Substitutions in a nanobody directed at a PEGA domain-containing protein

The target is a PEGA domain-containing protein from Alcaligenaceae.

Target sequence: MAVRVAVRPWGEVLINGRSRGVSPPLREISLAPGRYQVTVRNASAGDHSMTLTVAPDRPAVISHEFK

Starting nanobody, numbered sequentially rather than by an antibody scheme: DVQLVESGGGLVQAGGSLRLSCAASGFTFSNSDMYWGRQAPGKGREWVSGISDDGSPTAYASSVKGRFTISRDNAKNTLYLQMNNLKPEDTALYYCVKIEWILGDGGPLTGYKEYWGQGTQVTVSS

Predicted starting complex, target first:
Amino acid sequence: MAVRVAVRPWGEVLINGRSRGVSPPLREISLAPGRYQVTVRNASAGDHSMTLTVAPDRPAVISHEFK
Amino acid sequence: DVQLVESGGGLVQAGGSLRLSCAASGFTFSNSDMYWGRQAPGKGREWVSGISDDGSPTAYASSVKGRFTISRDNAKNTLYLQMNNLKPEDTALYYCVKIEWILGDGGPLTGYKEYWGQGTQVTVSS
């Protein structure tokens, strides 16, 4: 399943503790259906964590705005 | 129309310095978050450094941190990348990138678009 990613102005995206890269330019992560612990990390603003559920019939987005 | 024109690339020996510029037009530059990306031969595009619309904060890929400095001059609609202590692995086509953020109903962030320039070539010889 393709999961869209948008972190403003940027942030590192960790899935179950493993980095998948920085968004931008990371805009999509391929994940099997399931539940994931997601952390978005910005060096200036710190960490934001969420639980993501990936399902075949539901569009999923990892998004966060750091201010 | 969004236009991004990179310049300042060239051939330089290892240890040398270059300053890249990106002239932006067709949008409100001072309202846009920007980054530099690069693409080495035979490789995918890599994020190098980002800068927010007002010039702070900034961020750098670990491979360039301490050597590259991103900056912007909003009065001149220009983005810069000062590259010091260049290494052969820095050889790439360097791109200026504008980010357009996409909001959904009710205002949440749901995506973004990128606008890429044509690139300027940086070649670092050993």
């Amino acid at each position: 399943m393709a999961v869209r990613v948008a972190v403003r102005p940027w942030g590192e995206v960790l899935i179950n503790g493993r980095s998948r890269g920085v968004s931008p330019p990371l805009r999509e992560i391929s994940l099997a259906p399931g539940r994931y612990q997601v952390t978005v990390r910005n060096a200036s603003a710190g960490d934001h964590s969420m639980t993501l559920t990936v399902a075949p019939d539901r569009p999923a987005v990892i998004s966060h705005e750091f201010k | 129309d969004v236009q991004l024109v990179e310049s300042g690339g060239g051939l330089v020996q290892a240890g040398g310095s270059l300053r890249l510029s990106c002239a932006a037009s067709g949008f409100t530059f001072s309202n846009s978050d920007m980054y530099w990306g690069r693409q080495a031969p035979g490789k995918g595009r890599e994020w190098v450094s980002g800068i927010s619309d007002d010039g702070s904060p900034t961020a750098y890929a670990s491979s360039v941190k301490g050597r590259f400095t991103i900056s912007r001059d909003n009065a001149k609609n220009t983005l810069y990348l000062q590259m010091n202590n260049l290494k052969p692995e820095d050889t790439a086509l360097y791109y200026c990138v504008k980010i357009e953020w996409i909001l959904g109903d009710g205002g949440p962030l749901t995506g973004y678009k990128e606008y890429w320039g044509q690139g300027t070539q940086v070649t670092v010889s050993s």

All structures and changes in binding are computational predictions, and none has been confirmed by measurement.

1. The candidate carries Y112F in CDR3, where the tyrosine lies against target A6, P24 and R27 and hydrogen-bonds to the backbone of target P25 and L26. Predicted binding is stronger, and the candidate becomes the incumbent. F112 keeps the packing and a main-chain hydrogen bond to target R27, and now rests against P25 and L26 without bonding to them. The site appears to suit a nonpolar ring, with the hydroxyl's bonds perhaps not repaying the cost of burying it.

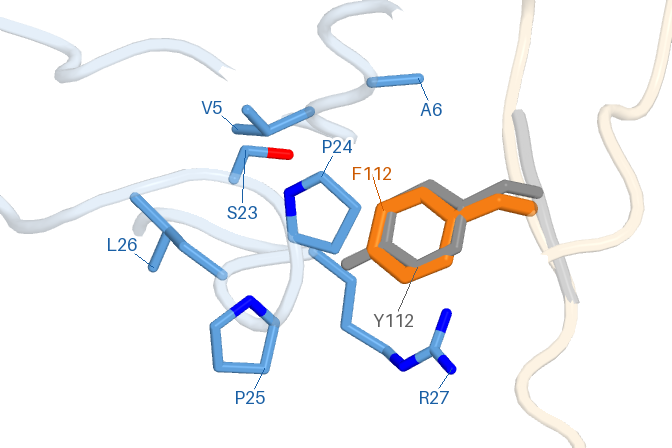
Y112F, with the old side chain in gray, the new one in orange and target residues, including A6 and P24 to R27, in blue. In every panel, a dashed line is a polar contact in that particular model; a bond that most other predictions lack is treated as absent in the text.

2. A59Y in CDR2 is combined with W101V in CDR3. A59 touches target W10, while W101 spans target V7, R8, P9 and P24. The candidate is far inferior by the score and is discarded. It cannot be placed reliably on the target. Loss of the broad indole surface is a plausible cause, though crowding by Y59 is also possible.

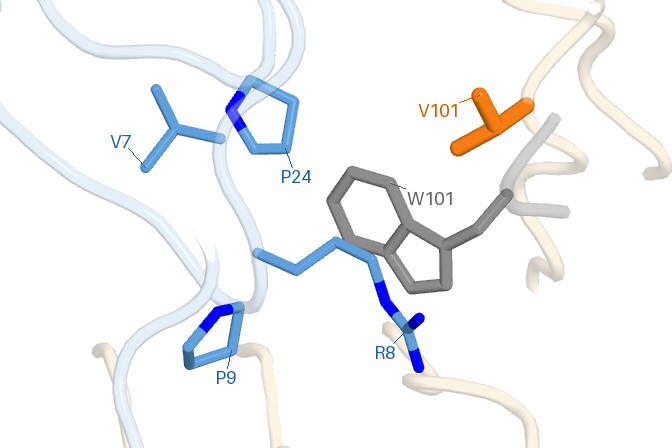
W101V with target V7, R8, P9 and P24.

3. I51T alters a CDR2 residue that grazes target W10, and I99V shortens a CDR3 residue lying against target P24. The pair is predicted to weaken binding and is not kept. Both contacts persist, but amid small shifts nearby, binder Y35 loses its hold on target P9 and W10. The smaller side chains may support this region less well, although their effects cannot be separated.

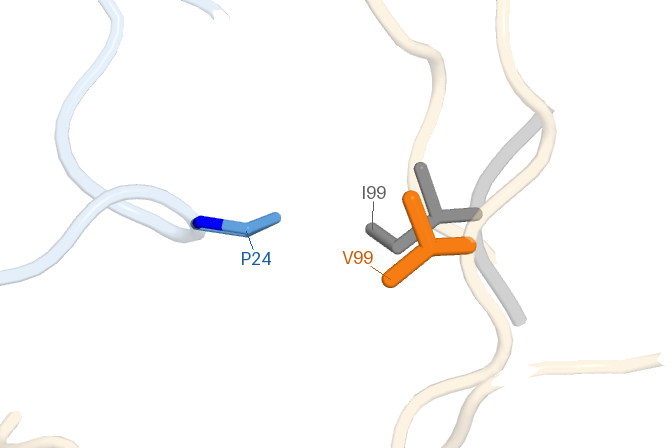
I99V with target P24.

4. T58S and A59I in CDR2 accompany L109I in CDR3. T58 skims target W10 and S44, and A59 touches W10. L109 contacts target A6, V7, S63 and E65, with a main-chain hydrogen bond to S63. Predicted binding is essentially unchanged, so the incumbent stays. S58 has no persistent contact, I59 adds target P9, and I109 meets target A6, R8 and E65 while keeping the hydrogen bond. These exchanges may be individually minor or may offset one another.

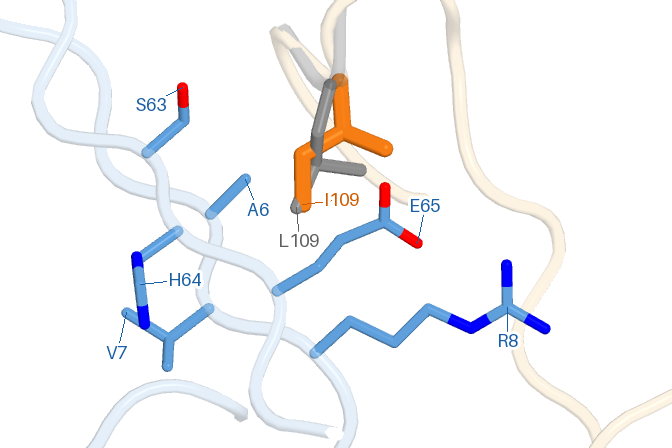
L109I with target A6 to R8 and S63 to E65.

5. Y35F removes the hydroxyl from a CDR1 tyrosine that, in the incumbent, hydrogen-bonds to the backbone of target P9 and leans on target W10. The candidate is about level with the incumbent in silico and is not adopted. F35 retains W10 and picks up target P24, so added nonpolar contact may compensate for the lost bond.

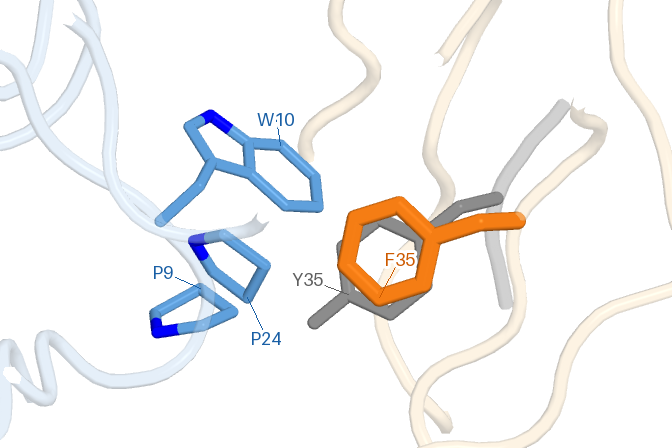
Y35F with target P9, W10 and P24.

6. P57W in CDR2 is introduced with A59I and L109I. P57 lies against target W10 and S44, A59 against W10, and L109 against target A6, V7, S63 and E65. The candidate outperforms the incumbent in silico, and all three substitutions are carried forward. W57 reaches target P9 and K67, I59 covers P9, W10 and S44, and I109 contacts A6, V7, R8 and E65. Binder framework residue W47 also gains packing and a hydrogen bond at target P24. Because both isoleucines appeared in the neutral candidate 4, the large ring at 57 is a likely contributor, though it is not tested alone.

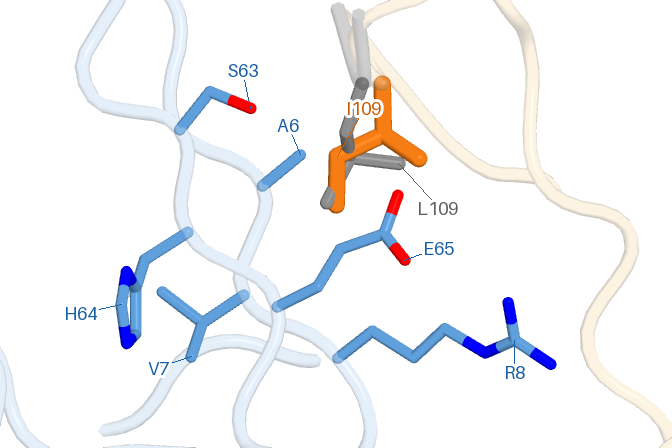
L109I with target A6, V7, R8, S63 and E65.

7. W57Y and I59A in CDR2 are joined by T110L in CDR3. W57 contacts target P9 and K67, I59 covers target P9, W10 and S44, and T110 only brushes target R4, A6 and V61. Predicted binding is weaker, and the incumbent stands. Y57 touches a wider patch and hydrogen-bonds to the backbone of target K67, while L110 stays peripheral. However, A59 reaches only W10, and binder Y35 loses P9 and W10. Thinner packing around these two target residues may outweigh the gains.

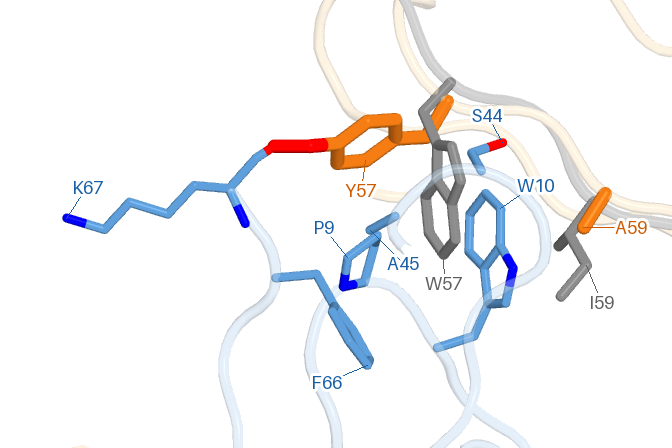
W57Y and I59A, with the old binder laid onto the new pose, near target P9, W10, S44, F66 and K67.

8. G50S adds a side chain to a CDR2 glycine at the edge of target W10. F112Y restores the hydroxyl to the ring lying on target A6, P24, P25 and R27. The candidate underperforms by a wide margin in silico and is dropped. No dependable binding geometry emerges. Candidate 1 already favors phenylalanine over tyrosine, and a lack of room for S50 may add to the penalty.

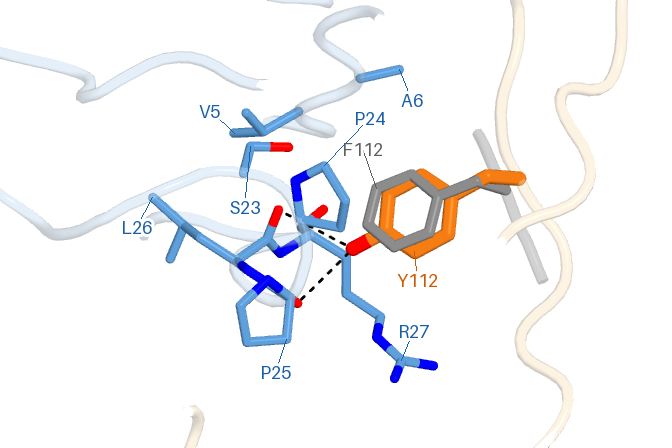
F112Y with target V5, A6 and S23 to R27.

9. I59V trims the CDR2 side chain covering target P9, W10 and S44, and F112N replaces the CDR3 ring beside target A6, P24, P25 and R27. Together they are predicted to weaken binding greatly, and neither is retained. The modelled complex is too uncertain to assign contacts. A small polar amide probably substitutes poorly for a ring against prolines, but V59 may share the blame.

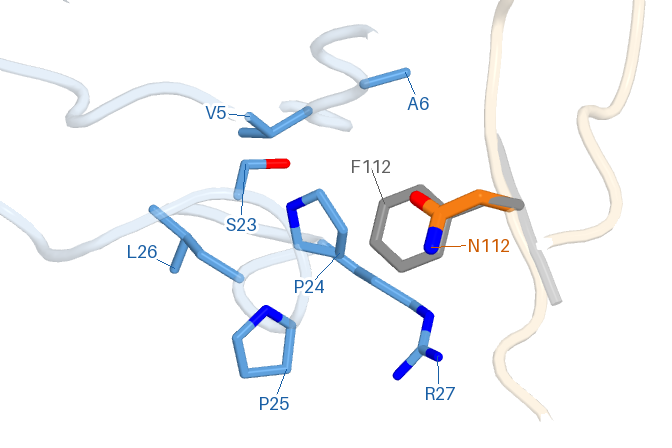
F112N with target V5, A6 and S23 to R27.

10. I109E places a charge where the CDR3 isoleucine contacts target A6, V7, R8 and E65 and bonds through its main chain to target S63. The candidate is inferior by the score, so I109 remains. E109 loses these interactions and merely grazes target R4, while binder P108 engages target R4 and P59, suggesting a shifted loop. A carboxylate is probably unwelcome against nonpolar A6 and V7 and near the like charge of E65.

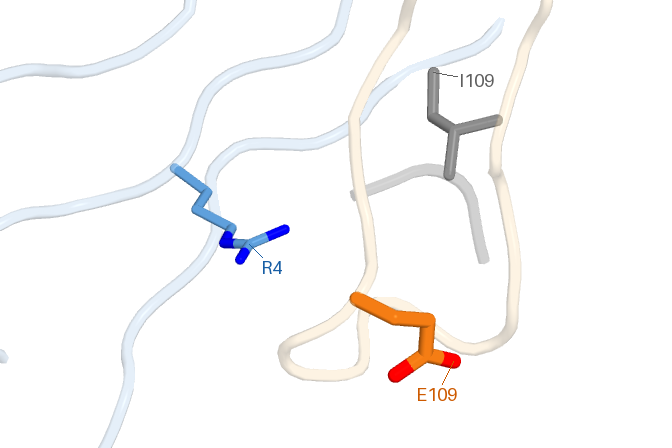
I109E with target R4, the old binder laid onto the new pose.

11. G50E in CDR2 is paired with F112I in CDR3. G50 makes marginal contact with target W10, and F112 rests on target A6, P24, P25 and R27. Predicted binding is much weaker, leaving the incumbent in place. The binder's orientation is unresolved. Glutamate may not fit where glycine sat, and isoleucine, though nonpolar, may be unable to mimic a flat ring.

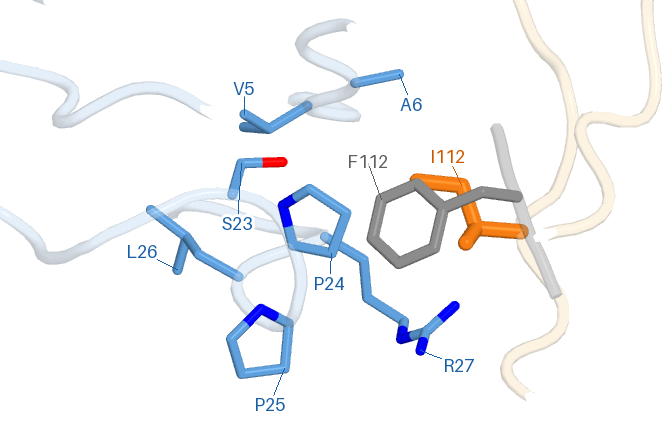
F112I, with the variant laid onto the earlier design's pose, near target A6 and P24 to R27.

12. W101Y and I109D both fall in CDR3, where W101 contacts target V7, R8 and P24 and I109 contacts target A6, V7, R8 and E65. By the score the candidate is far inferior, and it is set aside. Its contacts cannot be read with confidence. Aspartate plausibly repeats the difficulty of glutamate in candidate 10, and the smaller ring at 101 may compound it.

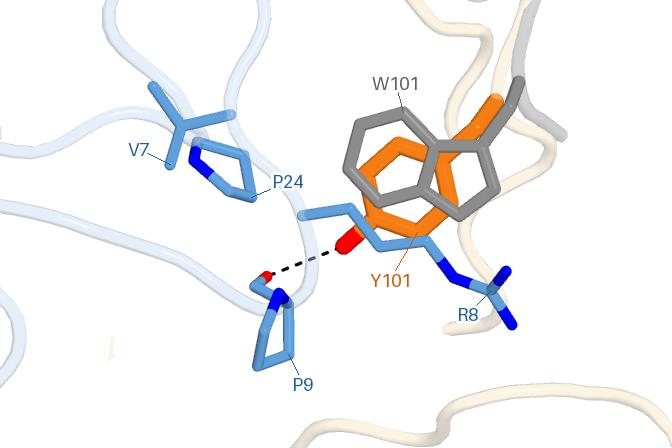
W101Y with target V7, R8, P9 and P24.

13. T58S changes a CDR2 residue that now has no persistent target contact, and G111Q extends a CDR3 glycine that brushes target A6. The pair is predicted to strengthen binding and enters the incumbent. S58 remains uninvolved, whereas Q111 lies along target R4. Binder T110 also gains target V61, and binder W101 regains target P9. The wider CDR3 footprint is the likelier explanation, although neither substitution is isolated.

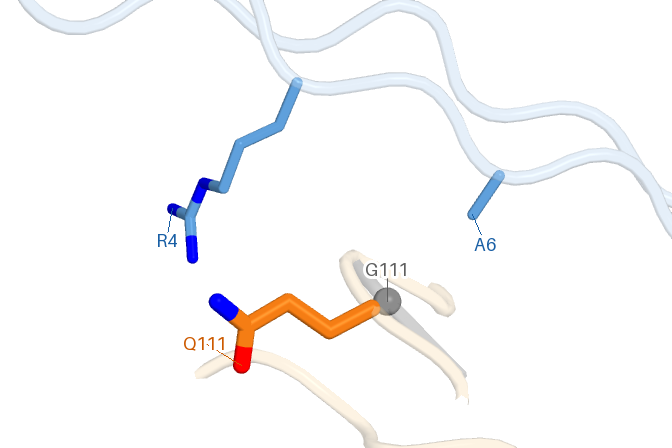
G111Q with target R4 and A6.

14. W101N, T110M and F112I are made together in CDR3. W101 spans target V7 to P9 and P24, T110 touches target V61, and F112 covers target A6, P24, P25 and R27. In silico the candidate underperforms severely, and it is rejected. No trustworthy arrangement of the complex is obtained. Removing both aromatic side chains probably strips much of the packing around P24, while the effect of M110 is unknown.

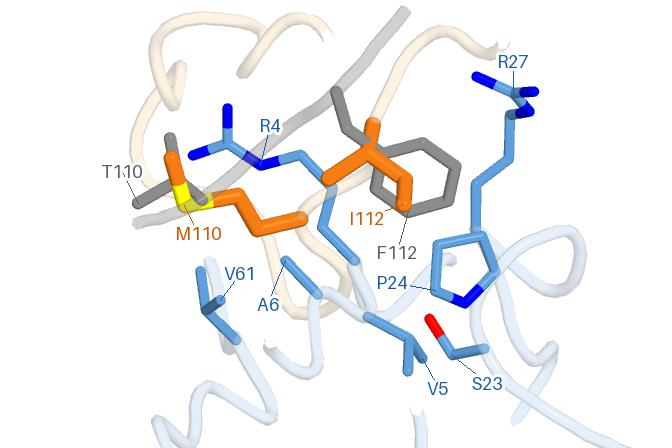
F112I and T110M, with the variant laid onto the earlier design's pose, near target R4, A6, P24, R27 and V61.

15. D33Y in CDR1 accompanies I109N and F112Q in CDR3. D33 forms a salt bridge with target R8, I109 contacts target A6 to R8 and E65, and F112 lies on target A6, P24, P25 and R27. Predicted binding is far weaker, and the incumbent is unchanged. The model does not settle on a binding mode. Losing a charge pair while making two nonpolar positions polar could explain the result, but the shares cannot be apportioned.

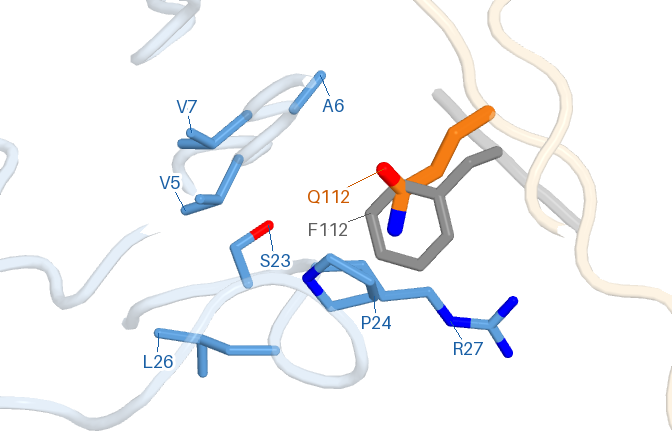
F112Q with target V5 to V7, P24, L26 and R27.

16. F112W enlarges the CDR3 ring that sits against target A6, P24, P25 and R27. This single substitution is predicted to weaken binding sharply and is not kept. W112 has the same partners and the same main-chain hydrogen bond, while binder T110 loses target V61 and binder E114 loses target P25. These modest changes do not explain so large a drop, though the bulkier indole may strain the loop.

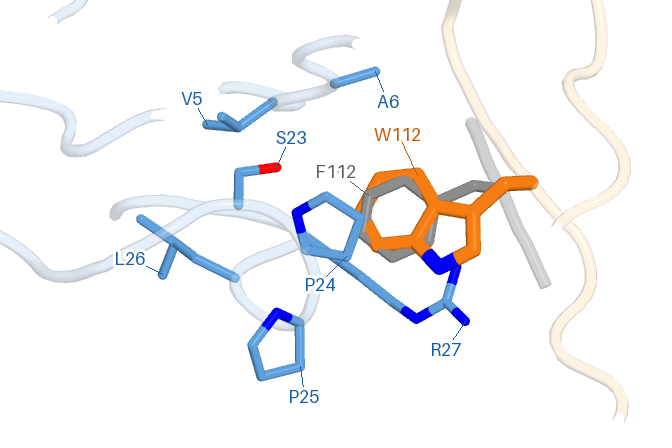
F112W with target V5, A6 and S23 to R27.

17. Y35F in CDR1 is combined with P108S in CDR3. Y35 contacts target P9 and W10 and hydrogen-bonds to the P9 backbone, while P108 only skims target S63. The candidate is superior by the score and becomes the incumbent. F35 lies against target W10 and P24, and S108 makes no lasting contact. Nearby, binder D33 gains target P9 as binder I59 loses it, and binder W57 gains W10. Binder W47 exchanges W10 and its hydrogen bond to P24 for contact with target P25. Since Y35F alone was neutral in candidate 5, the gain may reflect a more flexible CDR3, the altered surroundings of F35, or both.

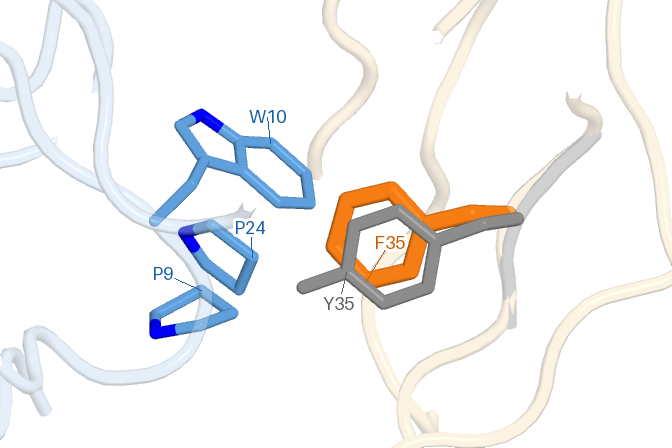
Y35F, with the old binder laid onto the new pose, near target P9, W10 and P24.

Candidate 17 is the best design overall, with predicted binding far stronger than that of the starting nanobody and a confidently modelled interface. It carries Y35F, P57W, T58S, A59I, P108S, L109I, G111Q and Y112F.

Final sequence: DVQLVESGGGLVQAGGSLRLSCAASGFTFSNSDMFWGRQAPGKGREWVSGISDDGSWSIYASSVKGRFTISRDNAKNTLYLQMNNLKPEDTALYYCVKIEWILGDGGSITQFKEYWGQGTQVTVSS

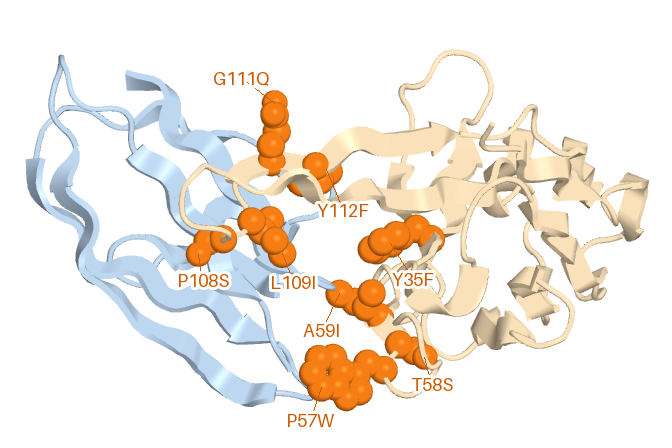
The whole final complex, with the target in pale blue, the binder in pale orange and side chains that differ from the start as orange spheres.

The predictions favor a binder that covers the target's P9, W10, P24 and P25 loop residues, and the adjoining strand at A6 to R8, with closely fitting nonpolar side chains. In CDR3, the clearest preference is for phenylalanine at 112, over both tyrosine and tryptophan. It is supported by tryptophan at 101, isoleucine at 99 and leucine or isoleucine at 109. Around target P9 and W10, the favored designs have tryptophan at binder position 57, isoleucine at 59 and phenylalanine or tyrosine at 35. Polar binder residues meet the target's arginines: D33 and E114 form salt bridges with R8 and R27, respectively, and Q111 lies along R4. The predictions disfavor an acidic residue at 109 and every tested replacement of F112. They also argue against shrinking W101 or adding a side chain to binder G50, although that evidence comes only from combined substitutions.